User: Which surface of tubulin-specific chaperone A does this 93-residue minibinder cover?

Target: MPPPSQLAIATGAVTRLLKEEASYHKELADQEAEVKKLEDSIRNGGGDGDDNAEFMLKQNKTAVEQTKAVFGPLKDRIAAAVTKLEDQISLAEEAGGSEDLQNAKDVLGQARAKA

Starting binder: SIEEMIKIVEEAAEELRKNPTDDNKAETLQAIRKLVKLIMHGISHFSDDLKEVIEKLQEIYAKLFAADDPSEVLKELMETLERAKEVLERDSQ

This is the structural model for those sequences.
């Protein structure tokens, strides 16, 4: 099997990063829902009967902050990967085209639409 | 099971150690997160030692995310996973 082209590599990098970003958005939503559930349970349950709930709340709040911190660097990684993909598309066009070219352009469009 | 998830984290960590790509780092981070969630939802009472393991796994997640060279963090992760096995076995007795 021949090695993937630089165009295919750059296309795959953007695809994986977009999937990773979507996964983190879902994770954050799940984490924030759990925080709210635990806060409501502690407030409505009269407080201190279950120290697991207080510990779990602390850990889920930590996870929220960790997941929020992912998006800045991830955005930078996506931007860099998109620039590399744009460069590889230009090179493939200068070389007279490539069978990977349409997929690369589709992925670029997906990345730009989400930006 | 929690024991199966620990093995998945160990395997992801070993693959990241051998081949430190962004994809392998992301897989290891996700596995750590899943392990923490499984422990927290699968156990009805957390011993002090188990709380320490959970907190350490969360700290390792943050360190691994920020690390350019994962080698030291992965050593810390493997030590913490061994401690997790010990605590979980003890607490189940």
């Amino acid at each position: 099997m021949p090695p993937p082209s630089q165009l295919a590599i750059a296309t795959g990098a953007v695809t994986r990063l977009l999937k990773e970003e979507a996964s983190y958005h879902k994770e954050l939503a799940d984490q924030e829902a759990e925080v709210k559930k635990l806060e409501d349970s502690i407030r409505n349950g009269g407080g201190d009967g279950d120290d697991n709930a207080e510990f779990m709340l602390k850990q889920n709040k930590t996870a929220v902050e960790q997941t929020k911190a992912v998006f800045g660097p991830l955005k930078d990684r996506i931007a860099a990967a998109v620039t590399k993909l744009e460069d590889q598309i230009s090179l493939a066009e200068e070389a007279g085209g490539s069978e990977d070219l349409q997929n690369a352009k589709d992925v670029l469009g997906q990345a730009r639409a989400k930006a | 099971s929690i024991e199966e998830m620990i093995k998945i984290v160990e395997e992801a960590a070993e693959e990241l150690r051998k081949n430190p790509t962004d994809d392998n780092k992301a897989e290891t981070l996700q596995a750590i997160r899943k392990l923490v969630k499984l422990i927290m939802h699968g156990i009805s009472h957390f011993s002090d030692d188990l709380k320490e393991v959970i907190e350490k796994l969360q700290e390792i997640y943050a360190k691994l995310f920020a690390a350019d060279d994962p080698s030291e963090v992965l050593k810390e992760l493997m030590e913490t996973l061994e401690r997790a096995k010990e605590v979980l076995e003890r607490d189940s007795q």

Model: It covers a mostly helical face where charged and polar side chains surround hydrophobic patches, using its helices 2 and 3 and the loop between them. All structures and binding effects here are computed, not measured. Each step mutates the best binder so far, called the reference.

User: What does p.Glu55Ser do in helix 3?

Model: It is predicted to be neutral and is not kept. Glutamate lies against target Phe55 and pairs with Lys58; serine instead hydrogen-bonds to target Gln59, which may compensate.

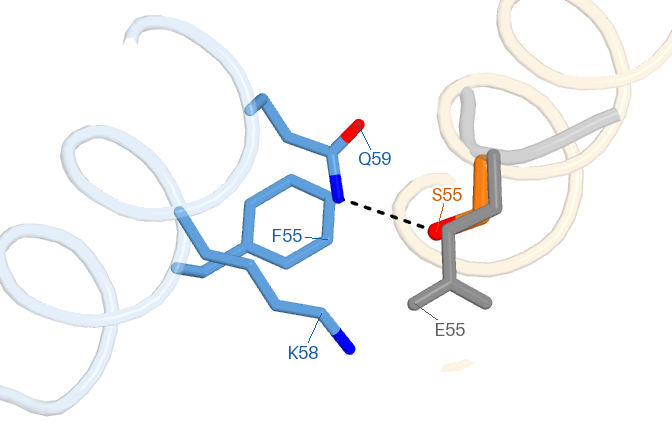
The mutation p.Glu55Ser, old side chain gray and new orange, with target Phe55, Lys58 and Gln59 in blue. Throughout, dashed lines are the polar contacts of just the one model drawn; the description keeps to bonds found in a majority of the models.

User: And p.Asp22Ser, in helix 2?

Model: Expected affinity is about the same, so the reference stands. The salt bridge to target Arg77 disappears and contacts shift elsewhere, suggesting that this bridge is dispensable.

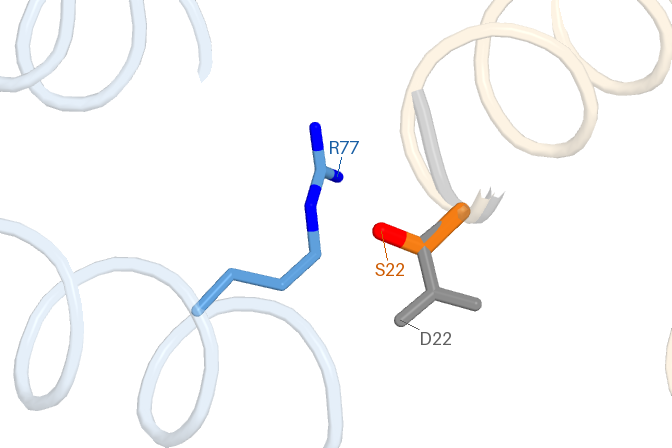
Target Arg77 beside p.Asp22Ser, with the old binder superimposed on the new pose.

User: What about p.Gln58Phe in helix 3?

Model: There is no predicted gain, and glutamine stays. The ring spreads over target Gln59, Thr62, Ala63 and Gln66 but forfeits a hydrogen bond to the Gln59 backbone, apparently an even trade.

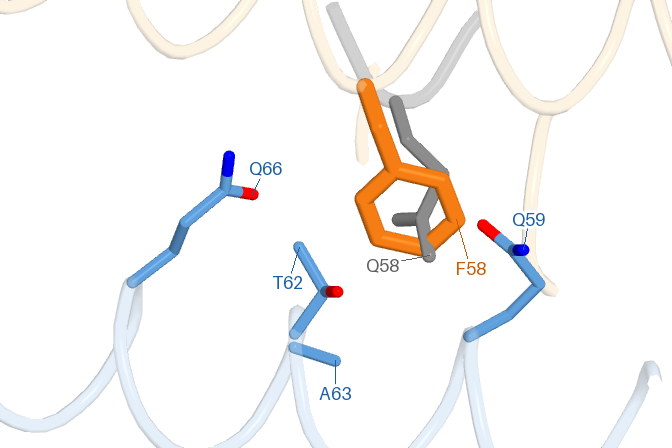
Target Gln59, Thr62, Ala63 and Gln66 around p.Gln58Phe.

User: Suppose p.Phe46Ile, p.Gln58Asn, p.Phe65Arg and p.Ser71Gln come together?

Model: The modelled interface deteriorates, and the set is dropped. In the binder's loop, Ile46 loses target Phe55 and Met56. Binder Asn58 still hydrogen-bonds, Arg65 brings a charge against the target's hydrophobic Val70, and position 71, in helix 4, stays out of steady contact. Their effects cannot be separated here.

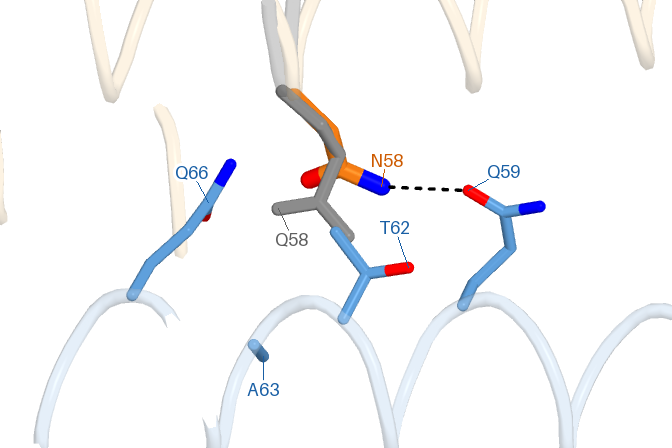
The mutation p.Gln58Asn with target Gln59, Thr62, Ala63 and Gln66.

User: How does p.Tyr61Trp fare in helix 3?

Model: It is expected to enhance affinity and joins the reference. Tyrosine rests on target Gln66, while tryptophan also reaches target Tyr24, its larger ring probably burying more surface.

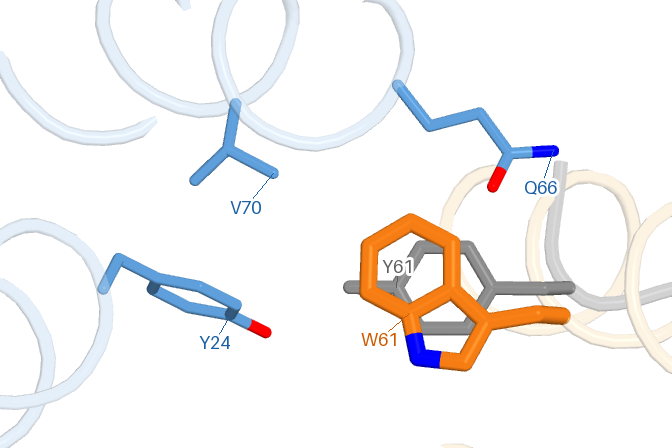
Target Tyr24, Gln66 and Val70 around p.Tyr61Trp.

User: What follows from p.Arg33Lys, p.Glu55Ala, p.Ala62Leu and p.Phe65Tyr?

Model: A large predicted loss, so none is kept. In the reference, Arg33 of binder helix 2 pairs with target Glu27, touches Ala63 and hydrogen-bonds to Gln66 and Thr67; the shorter lysine only grazes that area. Binder Ala55 gives up target Phe55 and Lys58, while binder Leu62 and Tyr65 retain their neighbours. Losing the arginine's network is a plausible, unisolated cause.

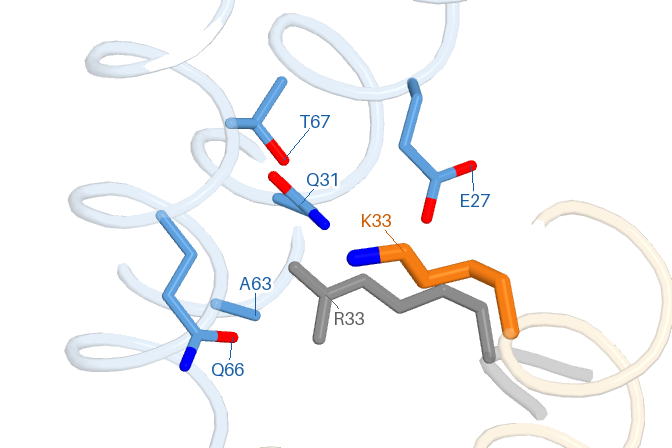
The mutation p.Arg33Lys with target Glu27, Ala63, Gln66 and Thr67.

User: And the loop mutation p.Phe46Ile alone?

Model: Predicted binding hardly moves, and phenylalanine stays. Isoleucine still touches target Asn52 but loses the backbone hydrogen bond there, along with packing against Phe55 and Met56. The contacts don't explain this tolerance.

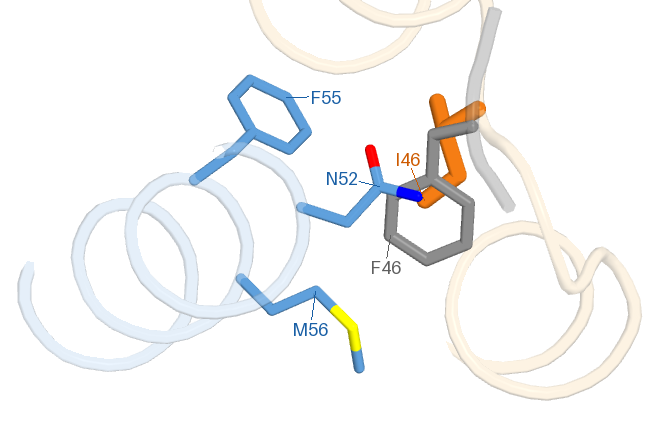
Target Asn52, Phe55 and Met56 around p.Phe46Ile.

User: What of p.Asp22Lys, p.Met40Ser, p.Lys51Met and p.Ile54Gly?

Model: This is a far poorer predicted binder and is discarded. Binder Ser40 and Gly54 withdraw hydrophobic bulk from target Met56 and Phe55, and glycine may loosen helix 3. Binder Lys22 puts a like charge beside target Arg77, and binder Met51 cannot pair with target Asp51. Any of these could contribute.

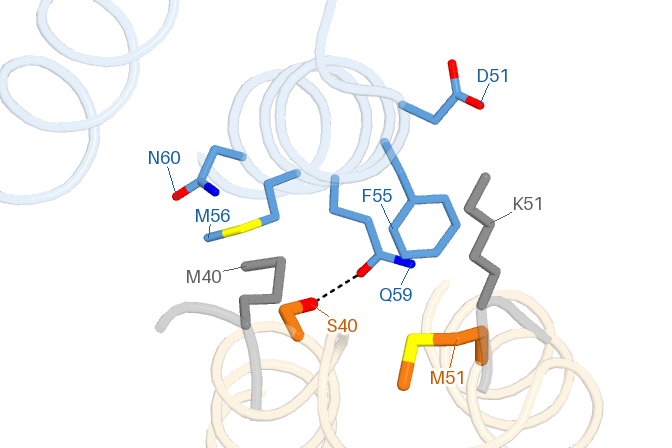
The mutations p.Met40Ser and p.Lys51Met with target Asp51, Phe55, Met56 and Gln59.

User: What does p.Asp22His do?

Model: The modelled interface improves, making this the reference. In place of the salt bridge to target Arg77, histidine packs against and hydrogen-bonds to both Arg77 and Glu20. A polar ring seems to suit these opposite charges, although binder Trp61 loses touch with target Tyr24.

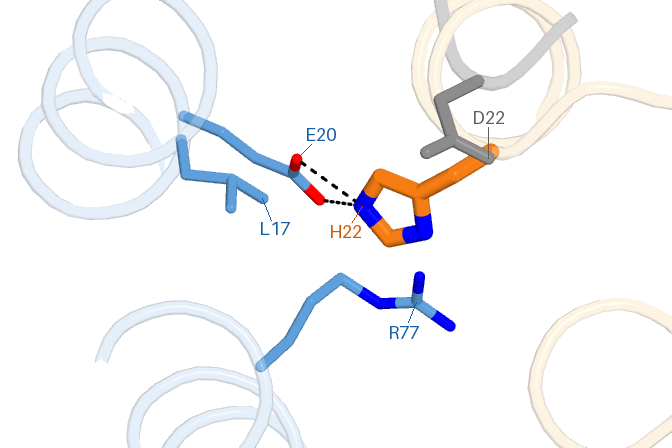
Target Leu17, Glu20 and Arg77 around p.Asp22His.

User: How about p.Asp23Glu, p.Met40Gln, p.Lys51His and p.Phe65Ile?

Model: The combination is predicted to be deleterious and is set aside. Binder Gln40 trades packing against target Met56 and Gln59 for a hydrogen bond to Asn60, and binder Ile65 misses target Pro73. The other mutated positions keep their partners, so reduced hydrophobic packing may be responsible.

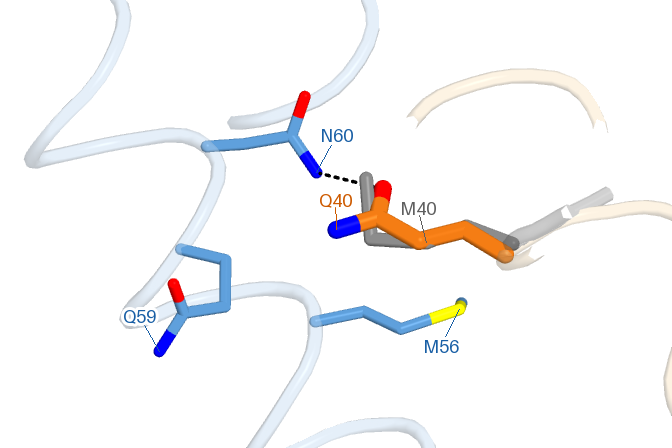
The mutation p.Met40Gln with target Met56, Gln59 and Asn60.

User: And p.Asp23Glu by itself, in helix 2?

Model: It is predicted to be neutral, leaving the reference unchanged. Either acid forms a salt bridge with target Arg16, so this mutation alone is unlikely to explain the previous step.

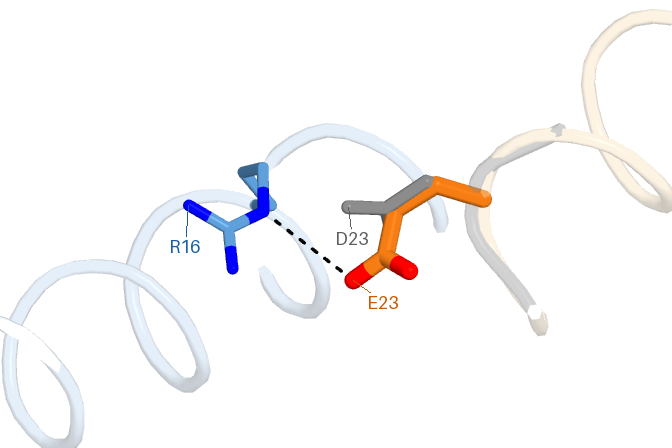
Target Arg16 beside p.Asp23Glu.

User: What happens with p.Ala26Leu, p.Met40Arg, p.Lys51Ala and p.Ile54Leu?

Model: They are expected to reduce affinity and are not retained. Binder Leu26 gains contact with target Glu20, and binder Ala51 still meets target Phe55. However, binder positions 40 and 54 stop packing against target Gln59, and binder Arg33 loses its hydrogen bond to target Gln66. Arginine may suit the hydrophobic patch poorly, though this step doesn't isolate it.

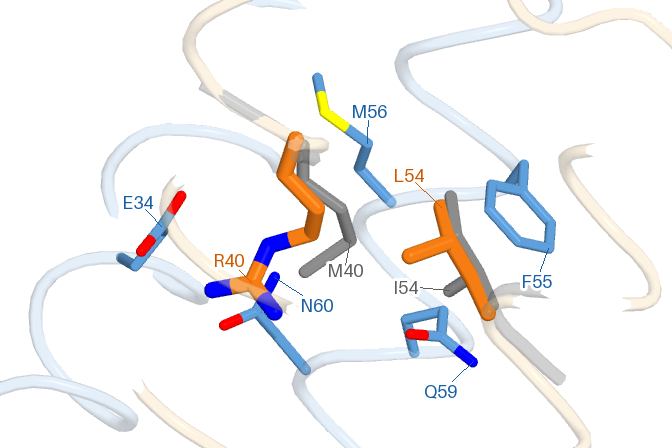
The mutations p.Met40Arg and p.Ile54Leu with target Phe55, Met56 and Gln59.

User: What about p.Ala26Gly in helix 2?

Model: Neither a gain nor a loss is predicted, and alanine remains. It only brushes target Glu20, so glycine, with no lasting contact, presumably sacrifices little.

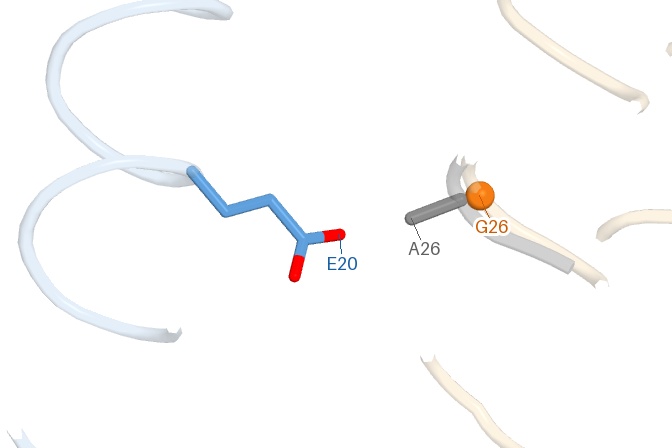
Target Glu20 beside p.Ala26Gly.

User: And p.Gln58Asn alone?

Model: Expected affinity holds level, and the reference stays. The shorter amide still hydrogen-bonds to target Gln59, and the backbone bond with target Gln66 persists. Since p.Phe46Ile is also tolerated, the earlier loss involving both may reflect binder Arg65 or a combined effect.

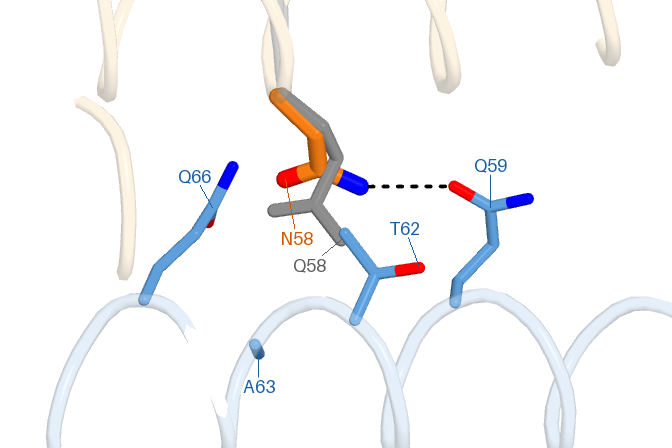
Target Gln59, Thr62, Ala63 and Gln66 around p.Gln58Asn.

User: How does p.Ala26Lys compare?

Model: It gives an equivalent predicted binder and is not adopted. Lysine reaches far enough to lie against target Glu20, but no salt bridge appears despite the opposite charges.

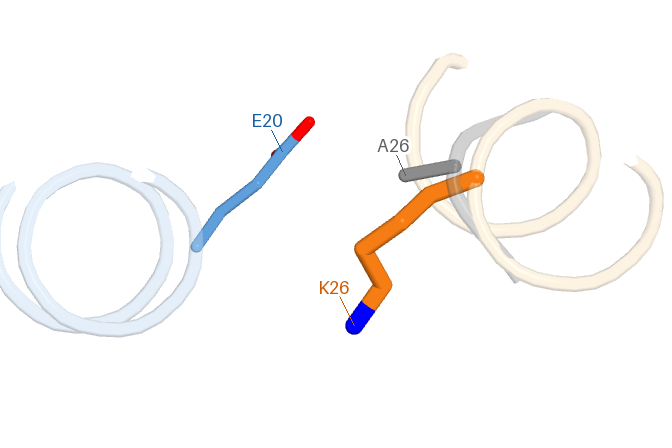
The mutation p.Ala26Lys with target Glu20.

User: What do p.Ala26Ser, p.Arg33Phe, p.Ile54Leu and p.Glu55Leu do together?

Model: They are predicted to be beneficial, and all enter the reference. Binder Ser26 hydrogen-bonds to target Glu20 and Tyr24, which alanine's methyl cannot do. Binder Phe33 rests against target Glu27 without arginine's polar network, so that network is not essential here. Both leucines meet target Phe55, a natural hydrophobic partner, while the salt bridge to target Lys58 goes. No single mutation can take the credit.

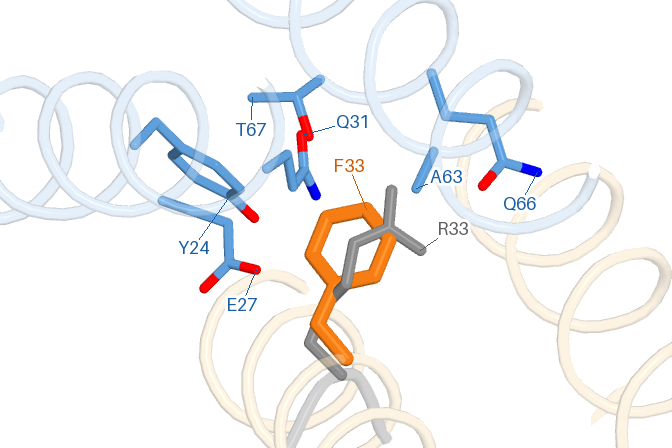
The mutation p.Arg33Phe with target Tyr24, Glu27, Ala63 and Gln66.

User: And p.Phe46Leu in the loop?

Model: The modelled interface is about as good, so phenylalanine is retained. Leucine loses target Met56 and the backbone hydrogen bond to Asn52 but still lies against Asn52 and Phe55. As with isoleucine, a smaller hydrophobic side chain seems sufficient.

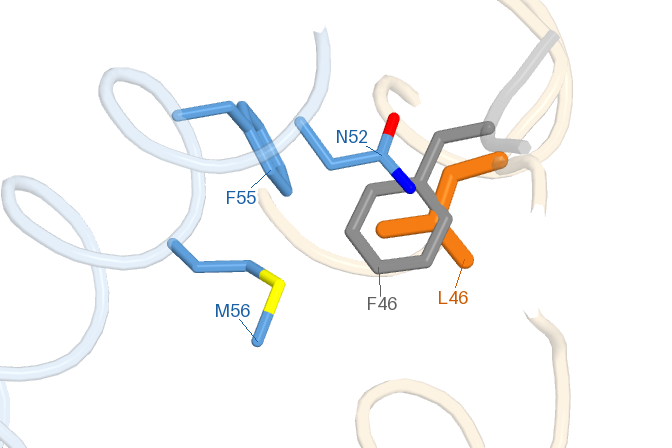
Target Asn52, Phe55 and Met56 around p.Phe46Leu.

User: Which design ranks highest overall?

Model: The one carrying p.Asp22His, p.Ala26Ser, p.Arg33Phe, p.Ile54Leu, p.Glu55Leu and p.Tyr61Trp. It is a far better predicted binder than the start, with a confidently modelled interface.

Its sequence: SIEEMIKIVEEAAEELRKNPTHDNKSETLQAIFKLVKLIMHGISHFSDDLKEVLLKLQEIWAKLFAADDPSEVLKELMETLERAKEVLERDSQ

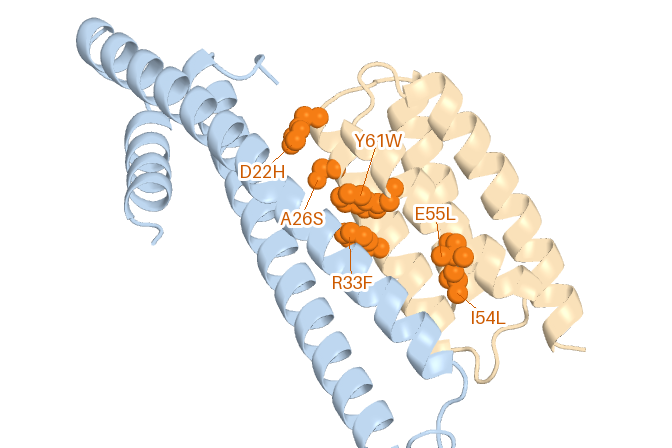
The whole final complex, target pale blue and binder pale orange, with side chains that differ from the start as orange spheres.

User: So what does this target want from a binder?

Model: The predictions most directly favor tryptophan at binder position 61, over target Gln66 and Val70, and histidine at 22, engaging target Glu20 and Arg77. As a group, they favor serine at 26, phenylalanine at 33 and leucines at 54 and 55, the leucines facing target Phe55.

Binder Met40, against target Met56, and binder Phe65, against target Ala69 and Val70, look worth preserving, although they change only in combinations. There is latitude elsewhere: binder position 23 accepts either acid opposite target Arg16, 46 accepts several hydrophobic side chains, and 58 accepts an amide or phenylalanine.

The predictions disfavor combinations that put polar or charged residues at binder position 40, glycine at 54, arginine at 65, or lysine at 22 or 33.